# Fitting a nanobody to a DUF2147 protein

The surface this nanobody covers is a patch of beta strands and neighbouring loops, where hydrophobic side chains sit among charged ones. It belongs to a DUF2147 domain-containing protein from Lichenibacterium ramalinae.

Target sequence: MPCPRSLISGLVLSTVWFGSCAAGTAGAEGVWTREDGAGSVRIARCGDALCGHIVWLRDAAGPGRMGDRVFYDMKASAADRWSGSAHNPEDGRDYAGTMVLAGDRLVTEGCALGGLVCKTVRFLRRP

Starting nanobody: QVQLQESGGGLVQAGGSLRLSCAASGNIDDTASLGWYRQAPGKEREFVAAIRLLNPIKYADSVKGRFTISRDNAKNTVYLQMNSLKPEDTAVYYCASLNRRYWGQGTQVTVSS

Predicted complex (target, then binder):
Amino acid sequence: MPCPRSLISGLVLSTVWFGSCAAGTAGAEGVWTREDGAGSVRIARCGDALCGHIVWLRDAAGPGRMGDRVFYDMKASAADRWSGSAHNPEDGRDYAGTMVLAGDRLVTEGCALGGLVCKTVRFLRRP
Amino acid sequence: QVQLQESGGGLVQAGGSLRLSCAASGNIDDTASLGWYRQAPGKEREFVAAIRLLNPIKYADSVKGRFTISRDNAKNTVYLQMNSLKPEDTAVYYCASLNRRYWGQGTQVTVSS
């Protein structure tokens, strides 16, 4: 969403527009499906950050559960980048997570053990 | 499935240089972040360098300033340029995915004094 800003001249003070750009969080919100088709997450605002919860799983008998929170405390570090935490139900481990939005793709990387163990997941936006 | 194939090892005199290559094939997520590890005889395998998808490149302290990791995306190949080699760099060098699921067979590097 573009954030137009209006500057107030000394003649007219009736239109003070404080454009608070939410572009850093609005672009990543929505439903995202893993490119390998294994599942989908909904990314939504949780306070001043983004959270992600599982909303669909191809393999219902696997380690993940519907509604599991797999991204949390994801705070914007740039217009198209967030950093926070990721939880992987497969290994029960939390990772330092990074998300980057690139068009209709959300690319994530989570790292643990001082950055020596990393996992990457790519998502496509669900129409 | 992921396959990792190292090459470029060999015998070199101290102070010399070698470039190792790791050709990767398979799942794009599993090969997005790759690293180099090494194991000298009688020692545990140790981390050398990692090239990570969304995070900065990482080096072990013992190789900083001498080794450079890089990637050629068109060839799906990761390189380790090793300069100013020392006898203590002698080891089998392994390429691995950073999720630690996939490992190459290793390539021998021997640095003679």

Residues are numbered sequentially along each chain, without an antibody numbering scheme. Every structure and binding effect here is a computer prediction, not a measurement. Each design mutates the current lead, the best nanobody so far, and is compared with it.

## CDR2 across the strands

What happens when the nanobody's Arg52 becomes glutamine? R52Q is predicted to be very harmful. Arg52 lies against the target's Cys118 and hydrogen-bonds to the backbone of Gly115. Glutamine is shorter and uncharged, so it may be unable to do both jobs, though the model finds no reliable placement for this variant.

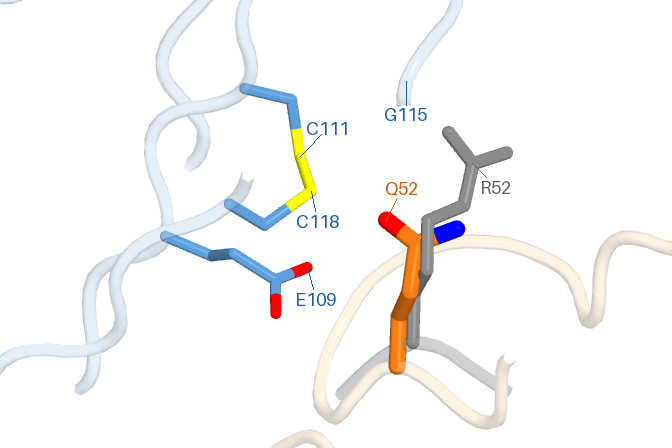
R52Q near the target's Glu109, Cys111, Gly115 and Cys118, with the old side chain in gray, the new one in orange and target residues in blue. Here and below, any dashes link polar atoms that lie close in one sampled model; the text goes by what most predictions agree on, which may be fewer bonds.

How about an aromatic ring in the same place? R52Y is predicted to bind far worse. Again the complex is too uncertain to read. Tyrosine can donate a hydrogen bond, but it lacks arginine's flexibility and charge, either of which could matter here.

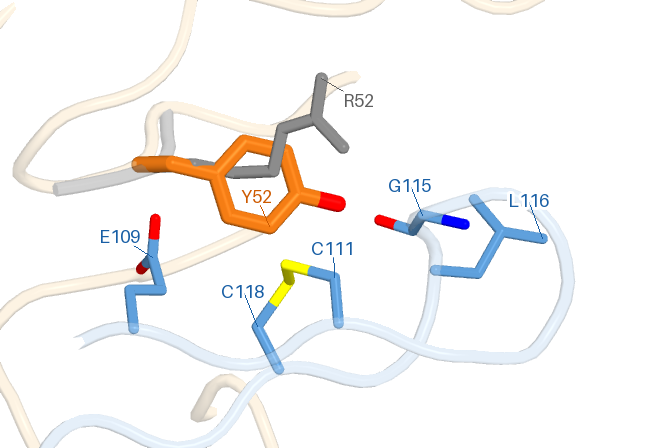
R52Y laid onto the lead's pose, near the target's Glu109, Cys111, Gly115 and Cys118.

Does the neighbouring Leu53 need its side chain? L53G is expected to hurt badly. The leucine rests on the target's Thr120 while its backbone hydrogen-bonds to Glu109. Glycine removes the side-chain contact and probably loosens the loop, but there is no dependable model to confirm this.

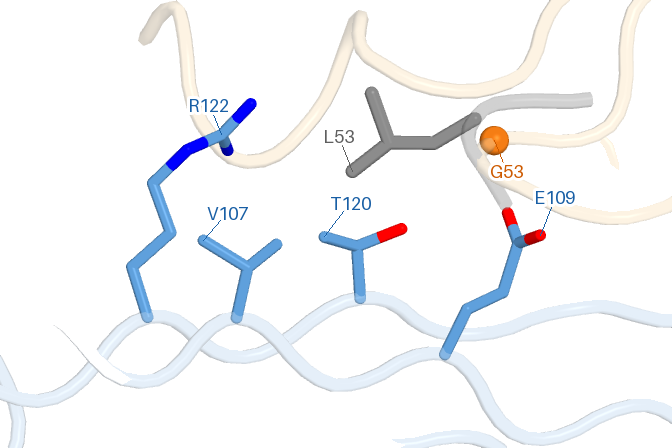
L53G laid onto the lead's pose, near the target's Val107, Glu109 and Thr120.

## CDR3 and CDR1 at the edges

What does tryptophan do in place of the nanobody's Arg100? R100W is predicted to be helpful. Arginine touches the target's Val117 without forming a salt bridge. Tryptophan keeps that contact and also reaches Leu113, and its broad ring plausibly suits these hydrophobic side chains better than a charged group does. This design becomes the current lead.

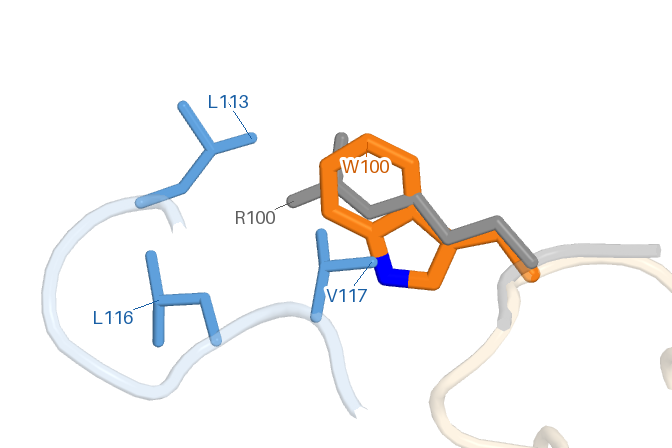
R100W beside the target's Leu113, Leu116 and Val117.

And if Ile28 in CDR1 becomes arginine? The I28R design is a better predicted binder. Isoleucine simply leans on the target's Arg122. Arginine does so too, while adding a backbone hydrogen bond with that residue and a salt bridge to Glu35. It also comes close to the positive charges of Arg105 and Arg122, but the new bonds appear to outweigh any repulsion. The current lead now carries I28R/R100W.

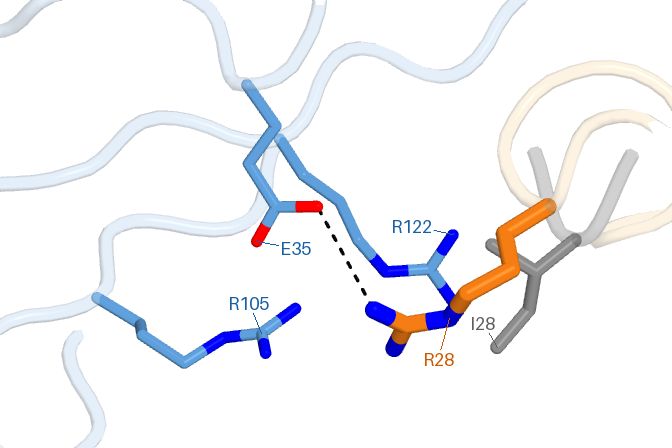
I28R among the target's Glu35, Arg105 and Arg122.

## Around the target's Glu109

Can arginine replace the nanobody's Ser33? S33R is predicted to be strongly harmful. Serine hydrogen-bonds to the target's Glu109, so a positive charge might seem a natural partner. Yet the variant has no trustworthy docked structure, which suggests that a long side chain is hard to accommodate here.

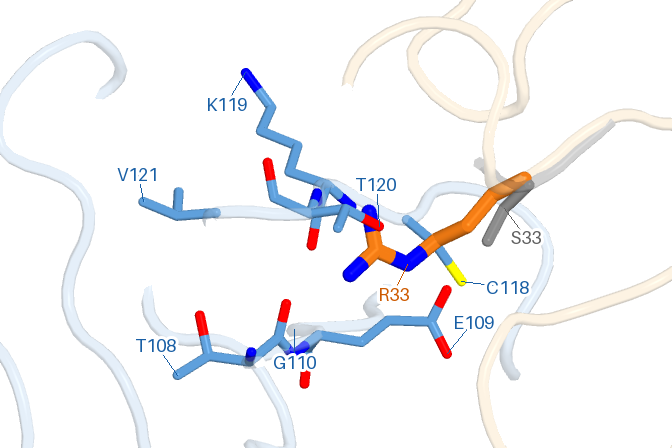
S33R laid onto the lead's pose, near the target's Glu109, Cys118 and Thr120.

What about arginine at Leu54 in CDR2? L54R is far inferior by the score. Leucine nestles among the target's Thr98, Val100, Val107, Thr108 and Glu109, and its backbone hydrogen-bonds to Arg81 and Glu109. The variant's placement is uncertain, but putting a charge among valines, close to Arg81, is likely to be costly.

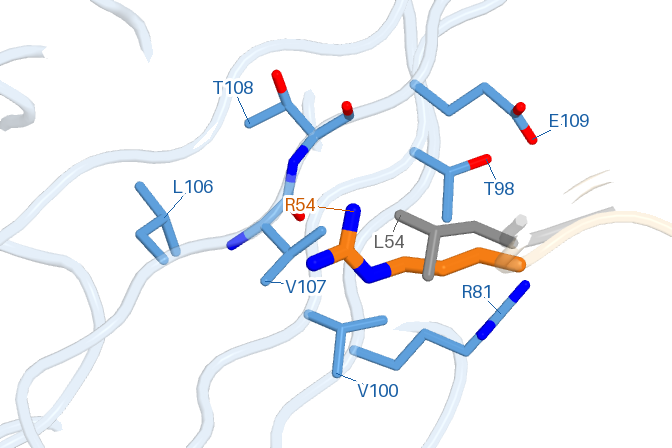
L54R laid onto the lead's pose, near the target's Arg81, Thr98, Val100 and Val107.

How does phenylalanine fare at that site? L54F is predicted to bind worse. The ring touches the same target residues as leucine and keeps the backbone bond to Glu109, but the bond to Arg81 disappears. The larger side chain may nudge the loop out of position.

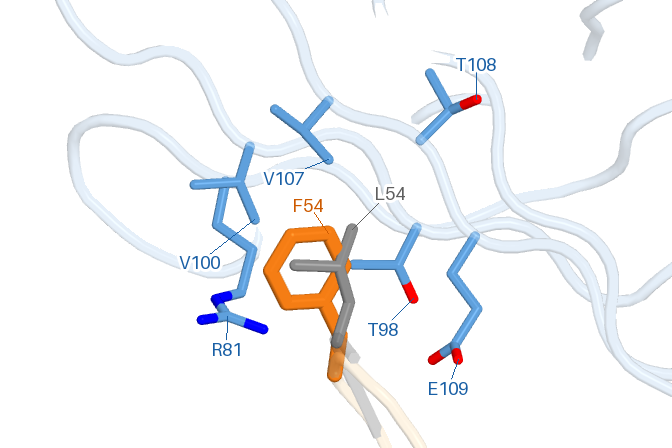
L54F among the target's Arg81, Thr98, Val100, Val107 and Glu109.

And lysine? L54K is expected to hurt severely. Like arginine, it leaves the model unsure where the nanobody sits. Taken together, these mutations suggest that the site needs a hydrophobic side chain first, and one of about leucine's size second.

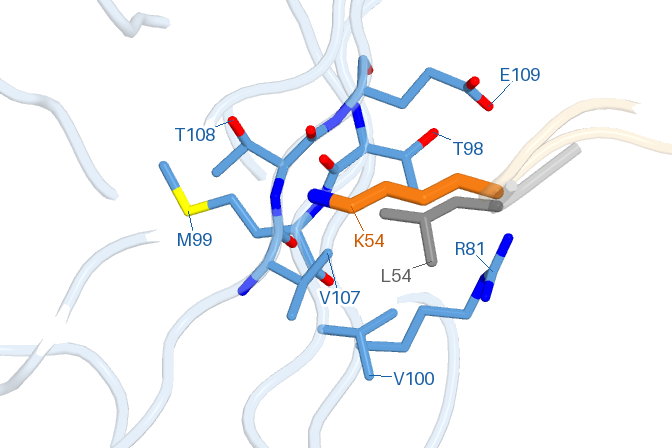
L54K laid onto the lead's pose, near the target's Arg81, Thr98, Val100 and Val107.

## Along Cys118 and Thr120

Does it matter which isomer occupies the nanobody's position 98? L98I is a much poorer predicted binder. Leu98 lies against the target's Cys118, and both it and Asn99 form backbone-to-backbone hydrogen bonds with that residue. Isoleucine touches Cys118 and Leu116, but those bonds are lost. Branching next to the backbone may keep CDR3 from lining up with the target strand.

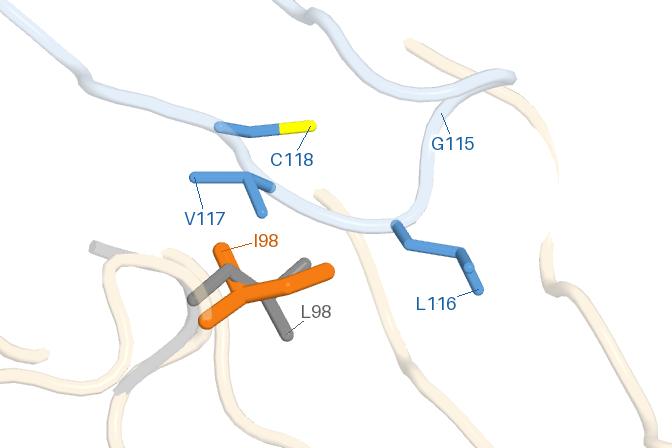
L98I beside the target's Leu116, Val117 and Cys118.

What does asparagine do in place of the nanobody's Ser33? S33N is predicted to bind much worse. It keeps the hydrogen bond to the target's Glu109, adds one to Thr120 and touches Cys118. Meanwhile, Asn99 in CDR3 loses its backbone bond to Cys118. As with arginine, the likely trouble is size, with even a modest increase unsettling the neighbouring contacts.

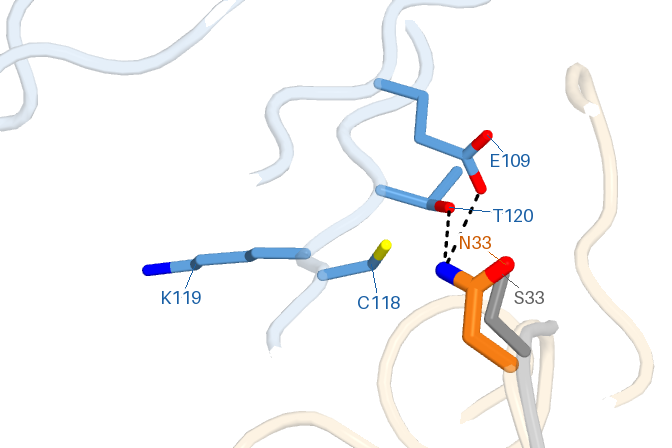
S33N near the target's Glu109, Cys118 and Thr120.

Can valine stand in for the nanobody's Leu53? L53V is predicted to be harmless, with no clear gain. In the current lead, leucine's contribution is its backbone bond to the target's Glu109. Valine gives this up and instead rests against Glu109 and Thr120, while the nanobody's Arg28 is no longer close to the target's Arg105. Given the glycine result, some hydrophobic bulk seems to matter more than its exact shape. The lead keeps leucine.

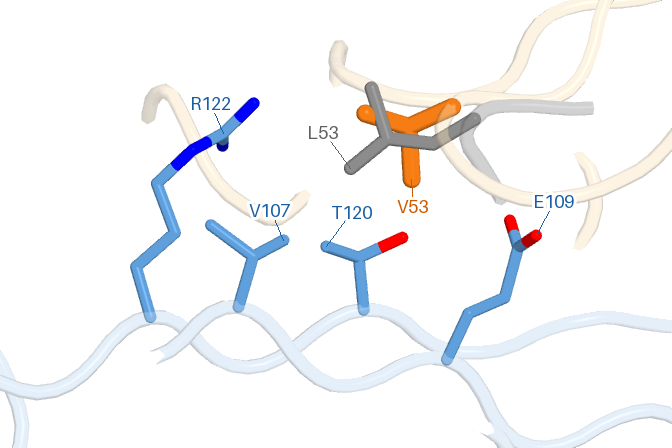
L53V near the target's Val107, Glu109 and Thr120.

How does tyrosine at position 52 behave in the I28R/R100W background? R52Y is again predicted to be very harmful. In this lead, Arg52 only lies against the target's Cys118. Tyrosine touches Glu109, Cys111, Gly115 and Cys118 and hydrogen-bonds to the Gly115 backbone, and the nanobody's Leu53 regains contact with Thr120. However, its Lys58 comes away from Leu116, and Asn99 loses its backbone bond to Cys118. The ring's local gains seem to come at the expense of the wider fit.

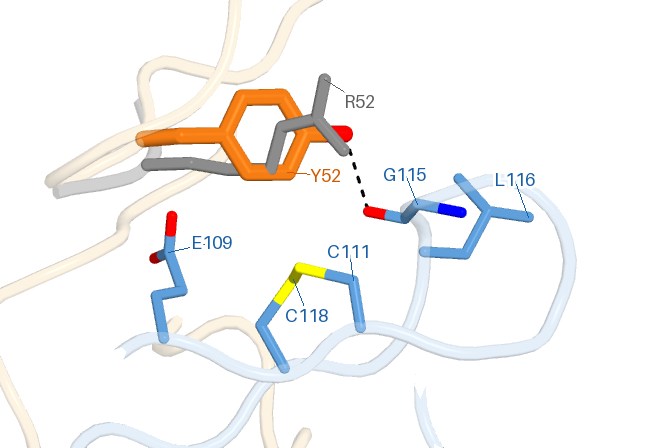
R52Y among the target's Glu109, Cys111, Gly115 and Cys118.

What if Asp29 in CDR1 becomes tyrosine? D29Y is expected to hurt a great deal. Aspartate sits against the target's Thr120 and forms a salt bridge with Arg122. Tyrosine only grazes those residues and Asp36, and the nanobody's Trp100 loses touch with Leu113. The missing charge pair is the most likely cause.

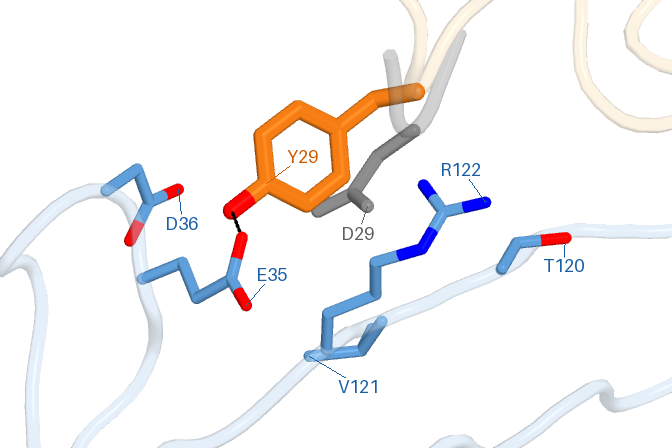
D29Y near the target's Asp36, Thr120 and Arg122.

## Beside the target's Gly115

What does leucine do in place of Lys58 in CDR2? K58L is predicted to bind better. Lysine hydrogen-bonds to the backbone of the target's Gly114 and touches Leu116. Leucine trades both for a contact with Gly115, and the nanobody's Leu53 settles against Thr120. An uncharged side chain may suit this nonpolar loop, though the contacts alone do not clearly explain the gain. The current lead becomes I28R/K58L/R100W.

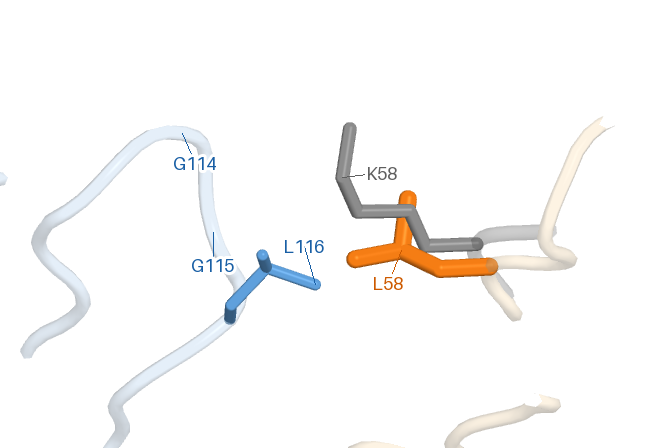
K58L beside the target's Gly114, Gly115 and Leu116.

How does phenylalanine compare with the nanobody's Leu98? L98F is far inferior by the score. It keeps leucine's contact and backbone bond with the target's Cys118 and spreads over Gly115, Leu116 and Val117. Elsewhere, the nanobody's Leu53 loses contact with Val107, which hardly accounts for so large a drop. With isoleucine also faring badly, this position appears sensitive to shape.

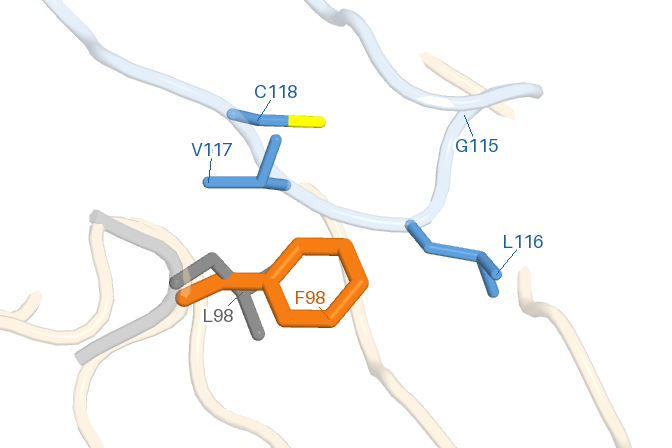
L98F along the target's Gly115, Leu116, Val117 and Cys118.

## What this target wants

The best design overall is I28R/K58L/R100W. It is predicted to bind far better than the starting nanobody, and its interface is modelled with confidence.

Final nanobody: QVQLQESGGGLVQAGGSLRLSCAASGNRDDTASLGWYRQAPGKEREFVAAIRLLNPILYADSVKGRFTISRDNAKNTVYLQMNSLKPEDTAVYYCASLNWRYWGQGTQVTVSS

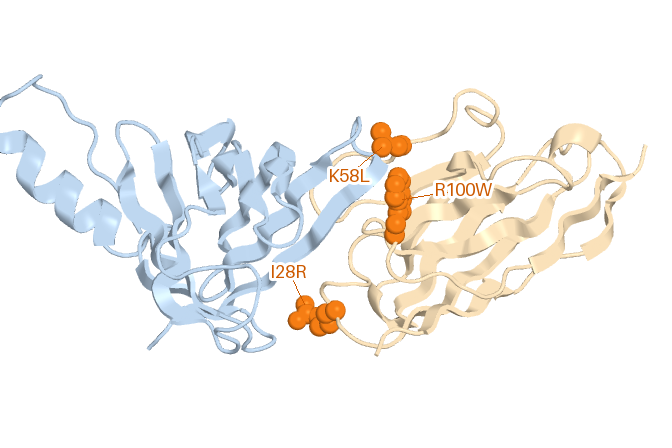
The final complex, with the target in pale blue, the nanobody in pale orange and the side chains of I28R/K58L/R100W as orange spheres.

At the centre, the predictions favor keeping the original fit. The nanobody's Leu54 fills the hydrophobic site by the target's Val100 and Val107, while a small Ser33, along with Asn55 and the CDR2 backbone, hydrogen-bonds to Glu109. Arg52 reaches across Cys118 to Gly115, and position 53 takes leucine or valine. Leu98 and Asn99 pair their backbones with Cys118, and every design seen to lose the Asn99 bond is predicted to bind far worse.

At the edges, the predictions favor matching the local chemistry. The target's charged patch suits Arg28 opposite Glu35 and Asp29 opposite Arg122. Its nonpolar stretch from Leu113 to Val117 suits Trp100 and Leu58, with the framework's Phe47 against Leu116.

The predictions argue against a positive charge or a ring at nanobody position 54, a larger residue at 33, glycine at 53, and giving up Arg52, Asp29 or Leu98. Extra contacts at one position are worth little if the rest of the interface has to shift to make room.